Biochemist: What is the target, and where does the binder sit?

Structural biologist: It is ClpS from Agrococcus, an adapter protein of the ATP-dependent Clp protease. The site combines strands, neighboring loops and parts of helices. All structures and outcomes here are computed predictions, not assay measurements.

Biochemist: The binder is a 119-residue nanobody, numbered sequentially rather than by an antibody scheme.

Target sequence: MTADTAEVPELTATSLGGDWATILWDDPVTLRPYVVRVLMRRFGYTASRADELTAQAEREGRAAVAHGSREEQEMHVAALHADGLVATLEKVPA

Starting binder: QVQLVESGGGLVQAGGTLKLSCAASGSTSSIYLMAWYRQAPGKQRELVASITIYGRTHYADSVKGRFTISKDNAENTLYLRMNSLKPEDTAVYYCKALVRRGSRISEYWGQGTQVTVSS

Structure prediction before any mutation:
Amino acid sequence: MTADTAEVPELTATSLGGDWATILWDDPVTLRPYVVRVLMRRFGYTASRADELTAQAEREGRAAVAHGSREEQEMHVAALHADGLVATLEKVPA
Amino acid sequence: QVQLVESGGGLVQAGGTLKLSCAASGSTSSIYLMAWYRQAPGKQRELVASITIYGRTHYADSVKGRFTISKDNAENTLYLRMNSLKPEDTAVYYCKALVRRGSRISEYWGQGTQVTVSS
């Protein structure tokens, strides 16, 4: 008899156990090249993708820069705050 | 500490207009951004509109051209003027403030005001 405590996949991203987002907000006092470098360093984005997300935050007021578990996104938000950026945690809409 | 109190919600016929208010009090000088969110029954809370301390505004696609966010800095009051209301705009509307003090970011929420749009 196999252990079946993991029969329900608690790690499934579609049950949205990873259904939280790190939201980067538009911040007129932060230099765009700096934001791009932070996104590349923290999340591994290419320069092009980081630039797209930074521009999105400027145009739309905010951008989702990471998705996953609540704990993981809380860590991302804290790291972005330490880098001087304005970020919040939000649950991903269905 | 920032306290936010929404008002101006109510029942309105489709095509109607409402103006929501959110009075901010307490340590309001550090508010970086204010926003309106809404939550319809059985749905997740969603951003409706936001405004920065520099006056830059942003809107969800579903409300562009119908809703206008504004802020009276002298009164520390956030507004949402809602025109051409539709039944799908029915929700509890929440005011949010992001407060920035150095590297610390805090968010504060109001208790919400109900908007009901009947057909």

In which direction does H58N/I105Y shift affinity?

Structural biologist: Downward, by prediction. In the parent sequence, CDR2's His58 hydrogen-bonds to the backbone of target Arg59 and Gly61, while CDR3's Ile105 rests against target His81 and Val86. The candidate has no reliable pose, so neither mutation can be singled out.

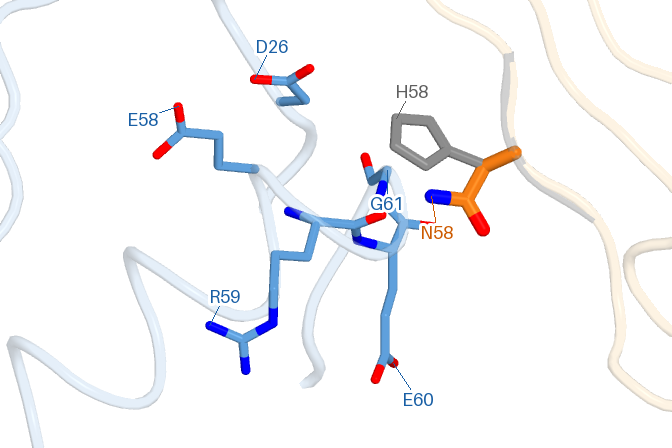
H58N overlaid on the parent pose near target Arg59, Glu60 and Gly61, with the old side chain gray, the new one orange and target residues blue. Each close-up shows one of several predicted models, with close polar atoms joined by dashes; a bond that most other predictions lack is treated as absent in the text.

Biochemist: Does R56E/I105L gain or lose affinity?

Structural biologist: It is predicted to lose affinity, and its placement is uncertain. Binder Arg56, in CDR2, forms a salt bridge with target Asp26, which glutamate would plausibly repel. Leucine also reshapes the side chain facing target Val86.

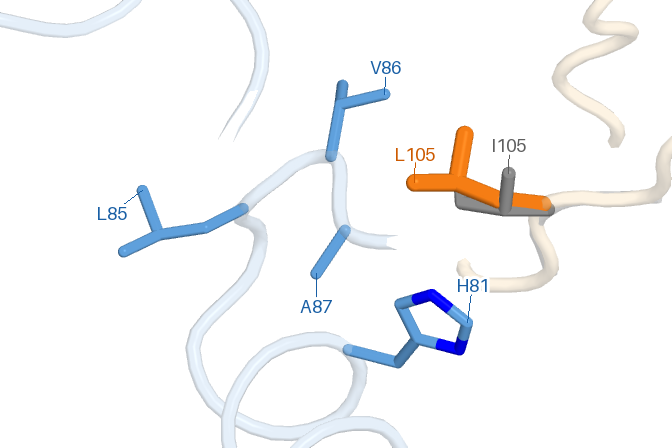
I105L overlaid on the parent pose near target His81 and Val86.

Biochemist: S103M/E107Y: keep or toss?

Structural biologist: Toss; modelled binding worsens. In CDR3, Ser103 only grazes target His81, and Glu107 lies against target Thr88. Both replacements are bulkier and may fit poorly, but there is no dependable pose to check.

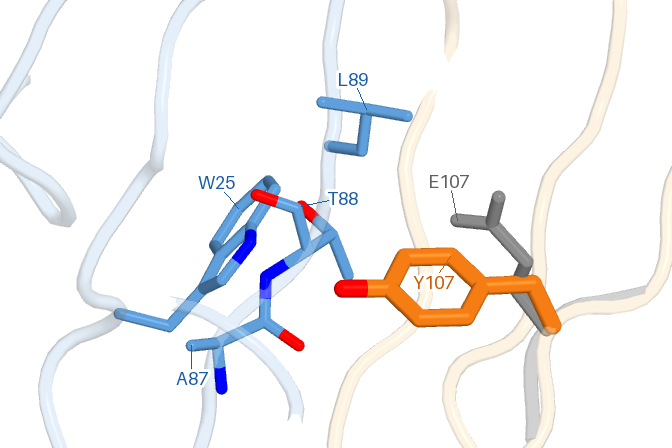
E107Y overlaid on the parent pose near target Trp25 and Thr88.

Biochemist: Would I53S/H58N tighten or loosen the grip?

Structural biologist: Loosen it, as computed, with no settled pose. Binder Ile53, in CDR2, has no lasting target contact, whereas His58 holds the target's backbone. Shortening that side chain could matter, but so could an indirect effect of Ser53.

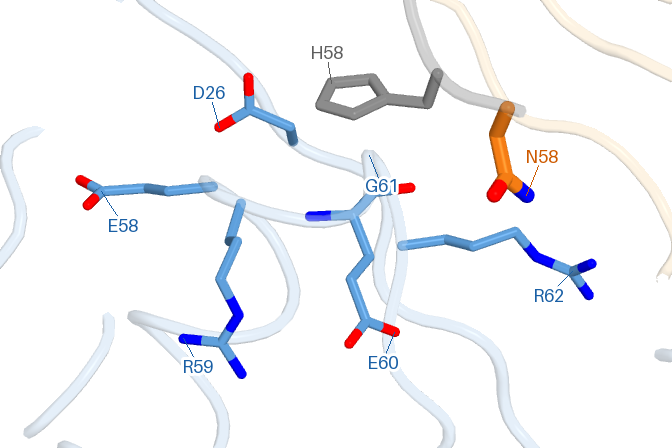
H58N near target Arg59, Glu60 and Gly61.

Biochemist: Will H58K/L98S engage the target more strongly?

Structural biologist: No, less strongly, the prediction says, and the pose is unresolved. CDR3's Leu98 covers target Trp25 and Thr88, which small, polar serine probably cannot do. Flexible lysine may also replace His58's backbone bonds poorly.

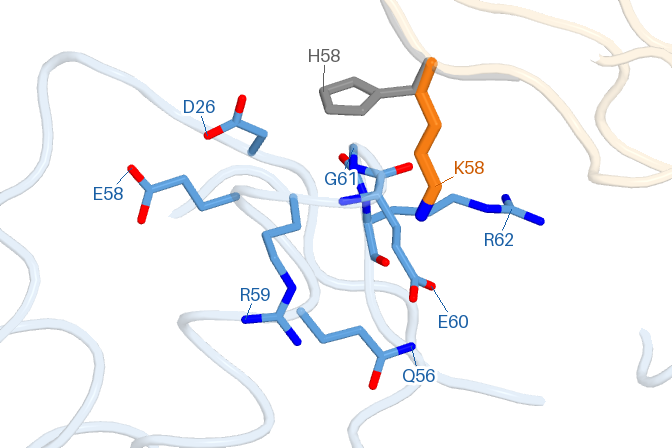
H58K overlaid on the parent pose near target Arg59, Glu60 and Gly61.

Biochemist: What happens to binding with T52N/I53K?

Structural biologist: Predicted binding improves, and this becomes the parent sequence. Neither original CDR2 residue touches the target consistently. Asn52 now brushes target Asp26 and Pro28, while Lys53 still has no stable partner. Such faint contacts don't explain the gain.

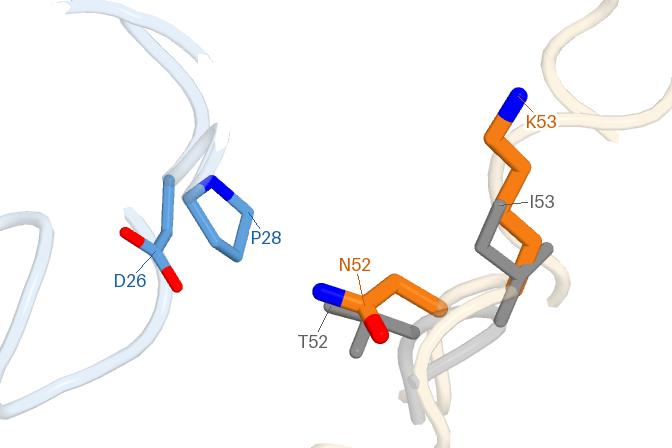
T52N/I53K near target Asp26 and Pro28.

Biochemist: Which way does R104I/I105Y move affinity?

Structural biologist: Downward, in the model, with no trustworthy pose. CDR3's Arg104 has no regular target contact, so suspicion falls on replacing compact Ile105 with a large ring beside target His81 and Val86. An indirect effect of Ile104 remains possible.

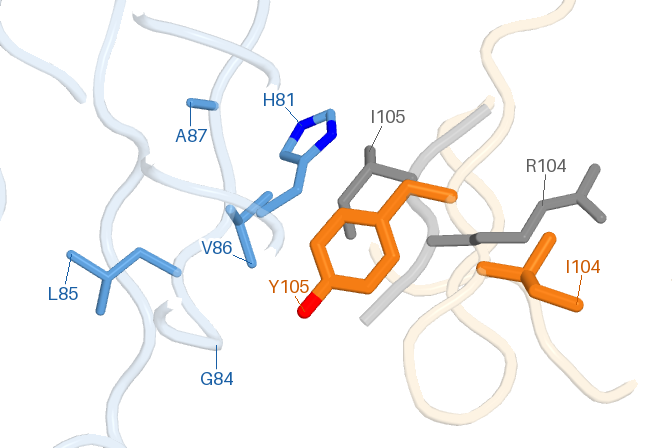
R104I/I105Y overlaid on the parent pose near target His81 and Val86.

Biochemist: Is Y32F/Y54F a gain or a loss?

Structural biologist: A large predicted gain, and both mutations enter the parent sequence. In CDR1, Phe32 gives up tyrosine's hydrogen bond to the backbone of target Asp26 but still lies against Asp27 and Val86. In CDR2, Phe54 keeps the contacts with target Pro28 and Val29. These largely nonpolar patches may prefer rings without hydroxyls, which are costly to strip of water, though I can't divide the credit.

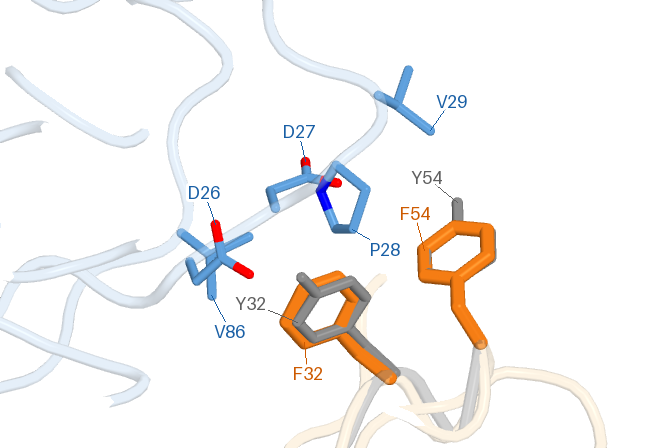
Y32F/Y54F near target Asp26, Asp27, Pro28, Val29 and Val86.

Biochemist: Keep or toss F54M/R100L?

Structural biologist: Toss; computed binding is far worse, with no clear pose. CDR3's Arg100 forms a salt bridge with target Asp27, hydrogen-bonds to the Gly84 backbone and leans on Val86. Leucine can make neither polar interaction, and Met54 removes the flat ring against target Pro28.

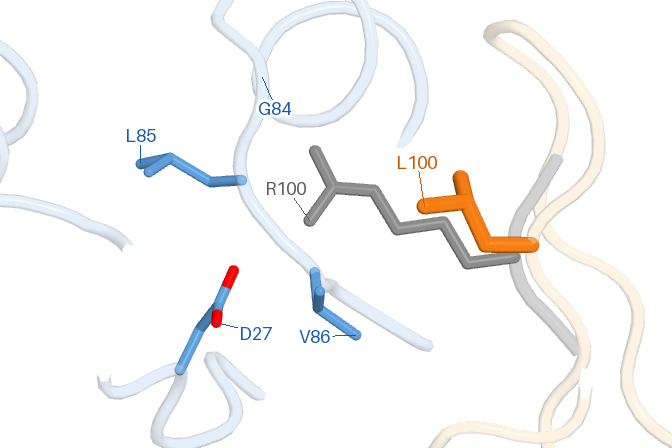
R100L overlaid on the parent pose near target Asp27, Gly84 and Val86.

Biochemist: Does F32Y/L33E tighten or loosen the hold?

Structural biologist: It is expected to loosen it greatly, and no convincing pose emerges. CDR1's Leu33 sits against target Trp25, where glutamate would put a charge on a hydrophobic contact. Restoring the binder's Tyr32 may also undo some of the earlier gain.

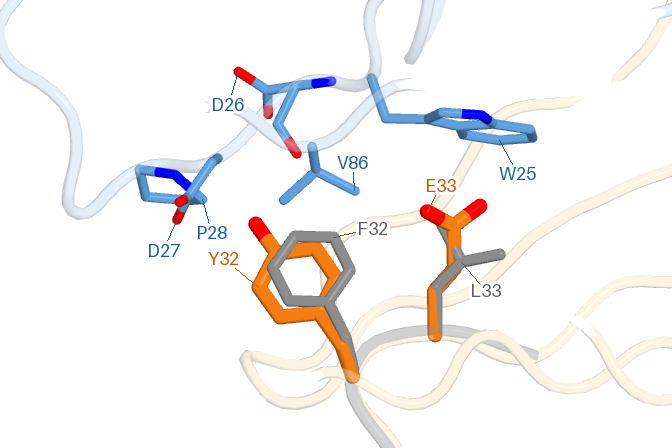
F32Y/L33E overlaid on the parent pose near target Trp25, Asp27 and Val86.

Biochemist: Will S50N/R100T bind more strongly?

Structural biologist: No, less strongly, as modelled. CDR2 position 50 just skims target Trp25 with either residue. Binder Thr100 keeps the contact with target Val86 but loses the Asp27 salt bridge and the Gly84 backbone bond. That suggests arginine's charge and reach matter here.

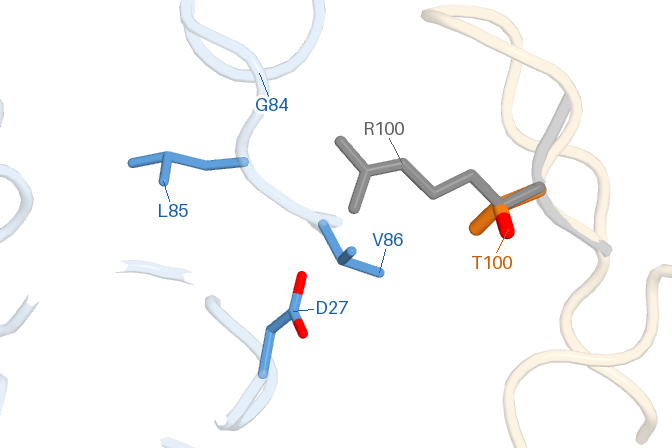
R100T near target Asp27, Gly84 and Val86.

Biochemist: What becomes of binding with L33F/S103N?

Structural biologist: Predicted binding deteriorates sharply, leaving the pose uncertain. Binder Ser103 hardly meets target His81, so I suspect Phe33 more. A rigid ring may not fit where leucine meets target Trp25, although the mutations aren't separated.

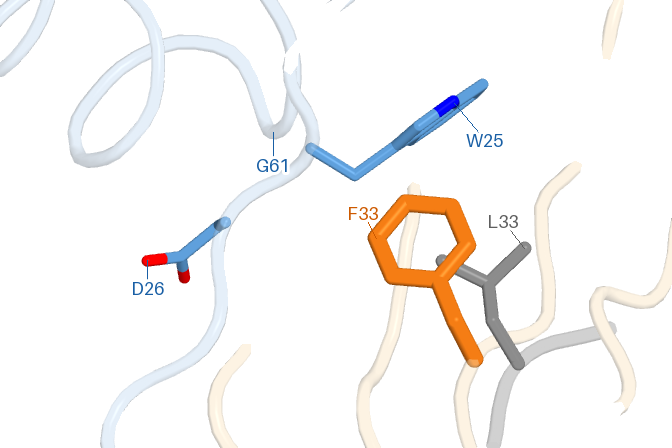
L33F near target Trp25, Asp26 and Gly61.

Biochemist: In which direction does H58N/S103Q take affinity?

Structural biologist: Upward, by prediction, making this the parent sequence. Binder His58 was bonding to the backbone of target Glu58, Arg59 and Gly61. Asn58 bonds to that of Arg59 and Glu60, still lying against Glu60 and Gly61. Binder Gln103 trades serine's faint touch on target His81 for packing and a backbone hydrogen bond at Ala82. H58N appeared in two losing candidates, so Gln103's reach may be the benefit, but the parent sequence has also changed since then.

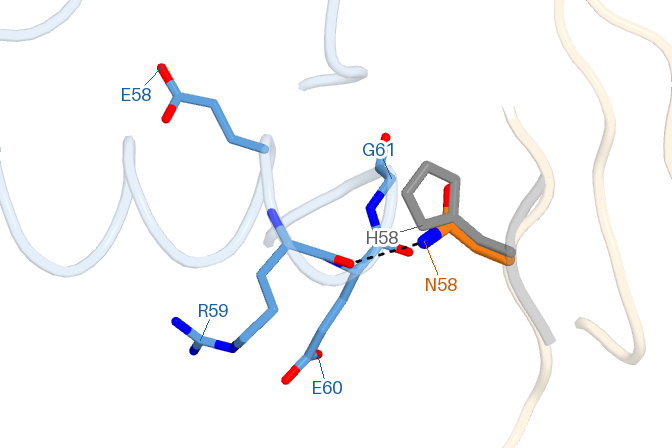
H58N near target Glu58, Arg59, Glu60 and Gly61.

Biochemist: Does R104I/I105Y gain or lose affinity on this parent sequence?

Structural biologist: It loses a great deal, by prediction. Binder position 104 stays without a steady partner. Tyr105 retains the contacts with target His81 and Val86 and adds a hydrogen bond to the Leu85 backbone, but binder Leu98 loses contact with target Trp25. The larger ring may shift CDR3, costing more than the new bond provides.

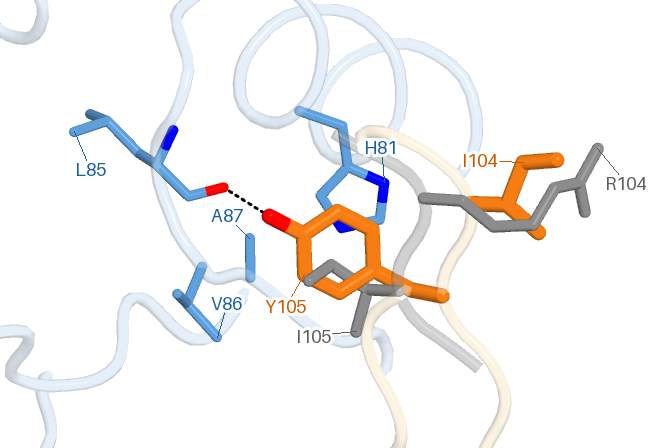
R104I/I105Y near target His81, Leu85 and Val86.

Biochemist: F54W/R56Q: keep or toss?

Structural biologist: Toss; modelled binding is much worse, with no credible placement. Neutral glutamine cannot reproduce binder Arg56's salt bridge to target Asp26, and tryptophan may be too large where Phe54 meets target Pro28.

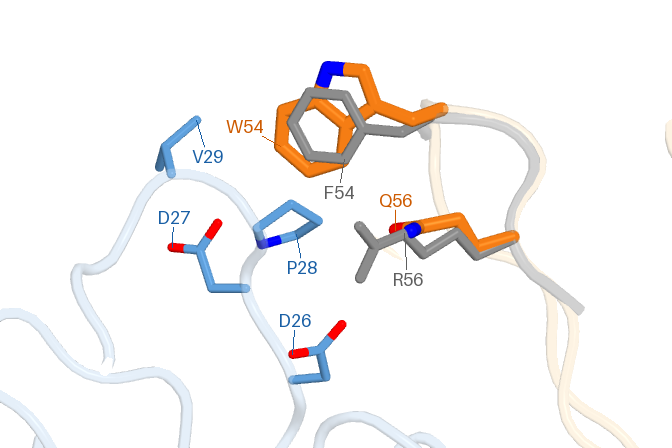
F54W/R56Q overlaid on the parent pose near target Asp26, Pro28 and Val29.

Biochemist: Would F54Y/I105Y tighten or loosen the grip?

Structural biologist: Loosen it considerably, as computed. Binder Tyr54 touches target Pro28 and Val29, where Phe54 in this parent sequence touches only Pro28. Tyr105 again bonds to the backbone of target Leu85, and again binder Leu98 leaves target Trp25. The framework's Tyr37 also loses its hydrogen bond to target Arg62. The repeated loss at Trp25 points toward Tyr105, though the restored hydroxyl at 54 may contribute.

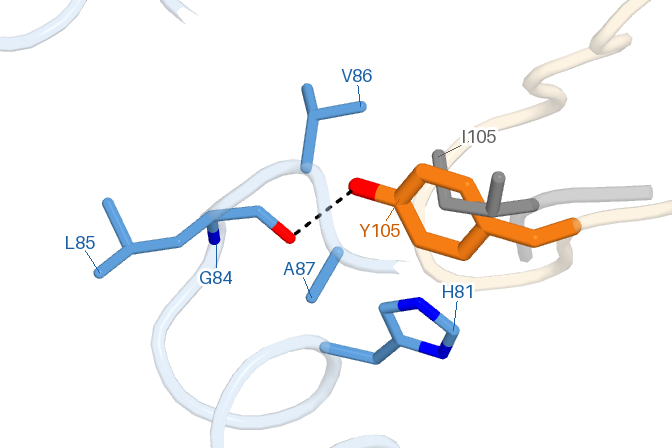
I105Y near target His81, Leu85 and Val86.

Biochemist: Will R56S/I105L engage the target more strongly?

Structural biologist: No, far less strongly, according to the prediction, and no pose is well supported. Serine lacks the length and charge to pair with target Asp26. Leu105 may also fit target His81 and Val86 less well than isoleucine, but it only ever appears alongside the loss of binder Arg56.

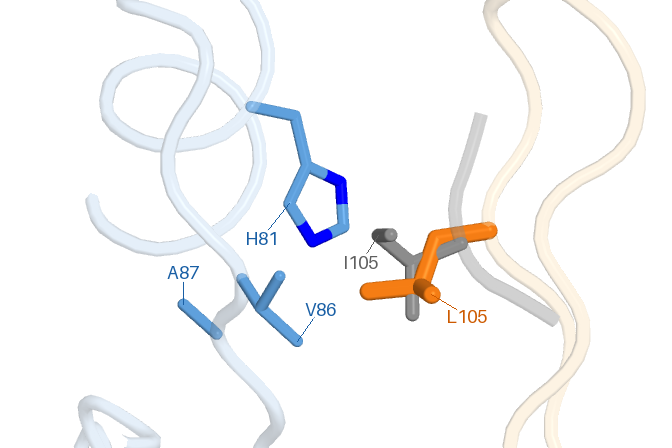
I105L overlaid on the parent pose near target His81 and Val86.

Biochemist: Which design comes out best overall?

Structural biologist: The one carrying Y32F/T52N/I53K/Y54F/H58N/S103Q. It is predicted to bind far better than the starting design, with a confidently modelled interface.

Final binder: QVQLVESGGGLVQAGGTLKLSCAASGSTSSIFLMAWYRQAPGKQRELVASINKFGRTNYADSVKGRFTISKDNAENTLYLRMNSLKPEDTAVYYCKALVRRGQRISEYWGQGTQVTVSS

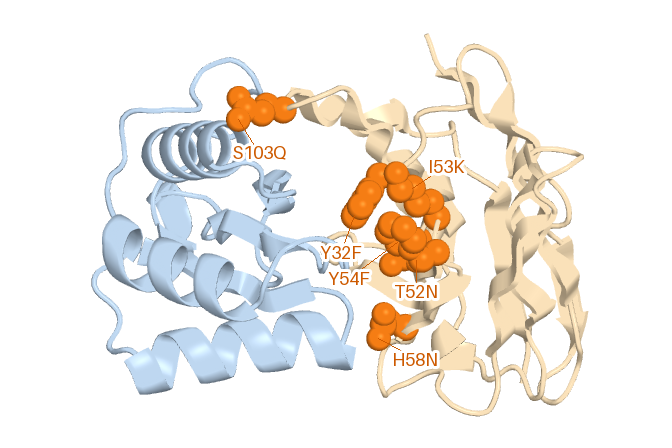
The final complex, with the target pale blue, the binder pale orange and side chains that differ from the start as orange spheres.

Biochemist: So what does this target want from a binder?

Structural biologist: The predictions favor well-fitted hydrophobic side chains flanked by positive charges, although paired mutations make each single preference an inference. Binder Leu33 and Leu98 cover target Trp25, and Ile105 meets His81 and Val86. Phenylalanines at binder positions 32 and 54 suit target Val86 and Pro28. Binder Arg56 and Arg100 pair with target Asp26 and Asp27, while the amides of binder Asn58 and Gln103 suit the target's backbone around Glu60 and Ala82. Binder Asn52 and Lys53 are favored together for unclear reasons.

Binder Tyr37 hydrogen-bonds to target Arg62 and Glu90, and binder Lys96 forms a salt bridge with Glu90, but neither is varied.

The predictions argue against removing either of those arginines, putting a charge or a ring at binder position 33, shrinking Leu98, replacing Phe54, or placing tyrosine at 105. An extra hydrogen bond appears to be a poor trade when packing on target Trp25 is lost.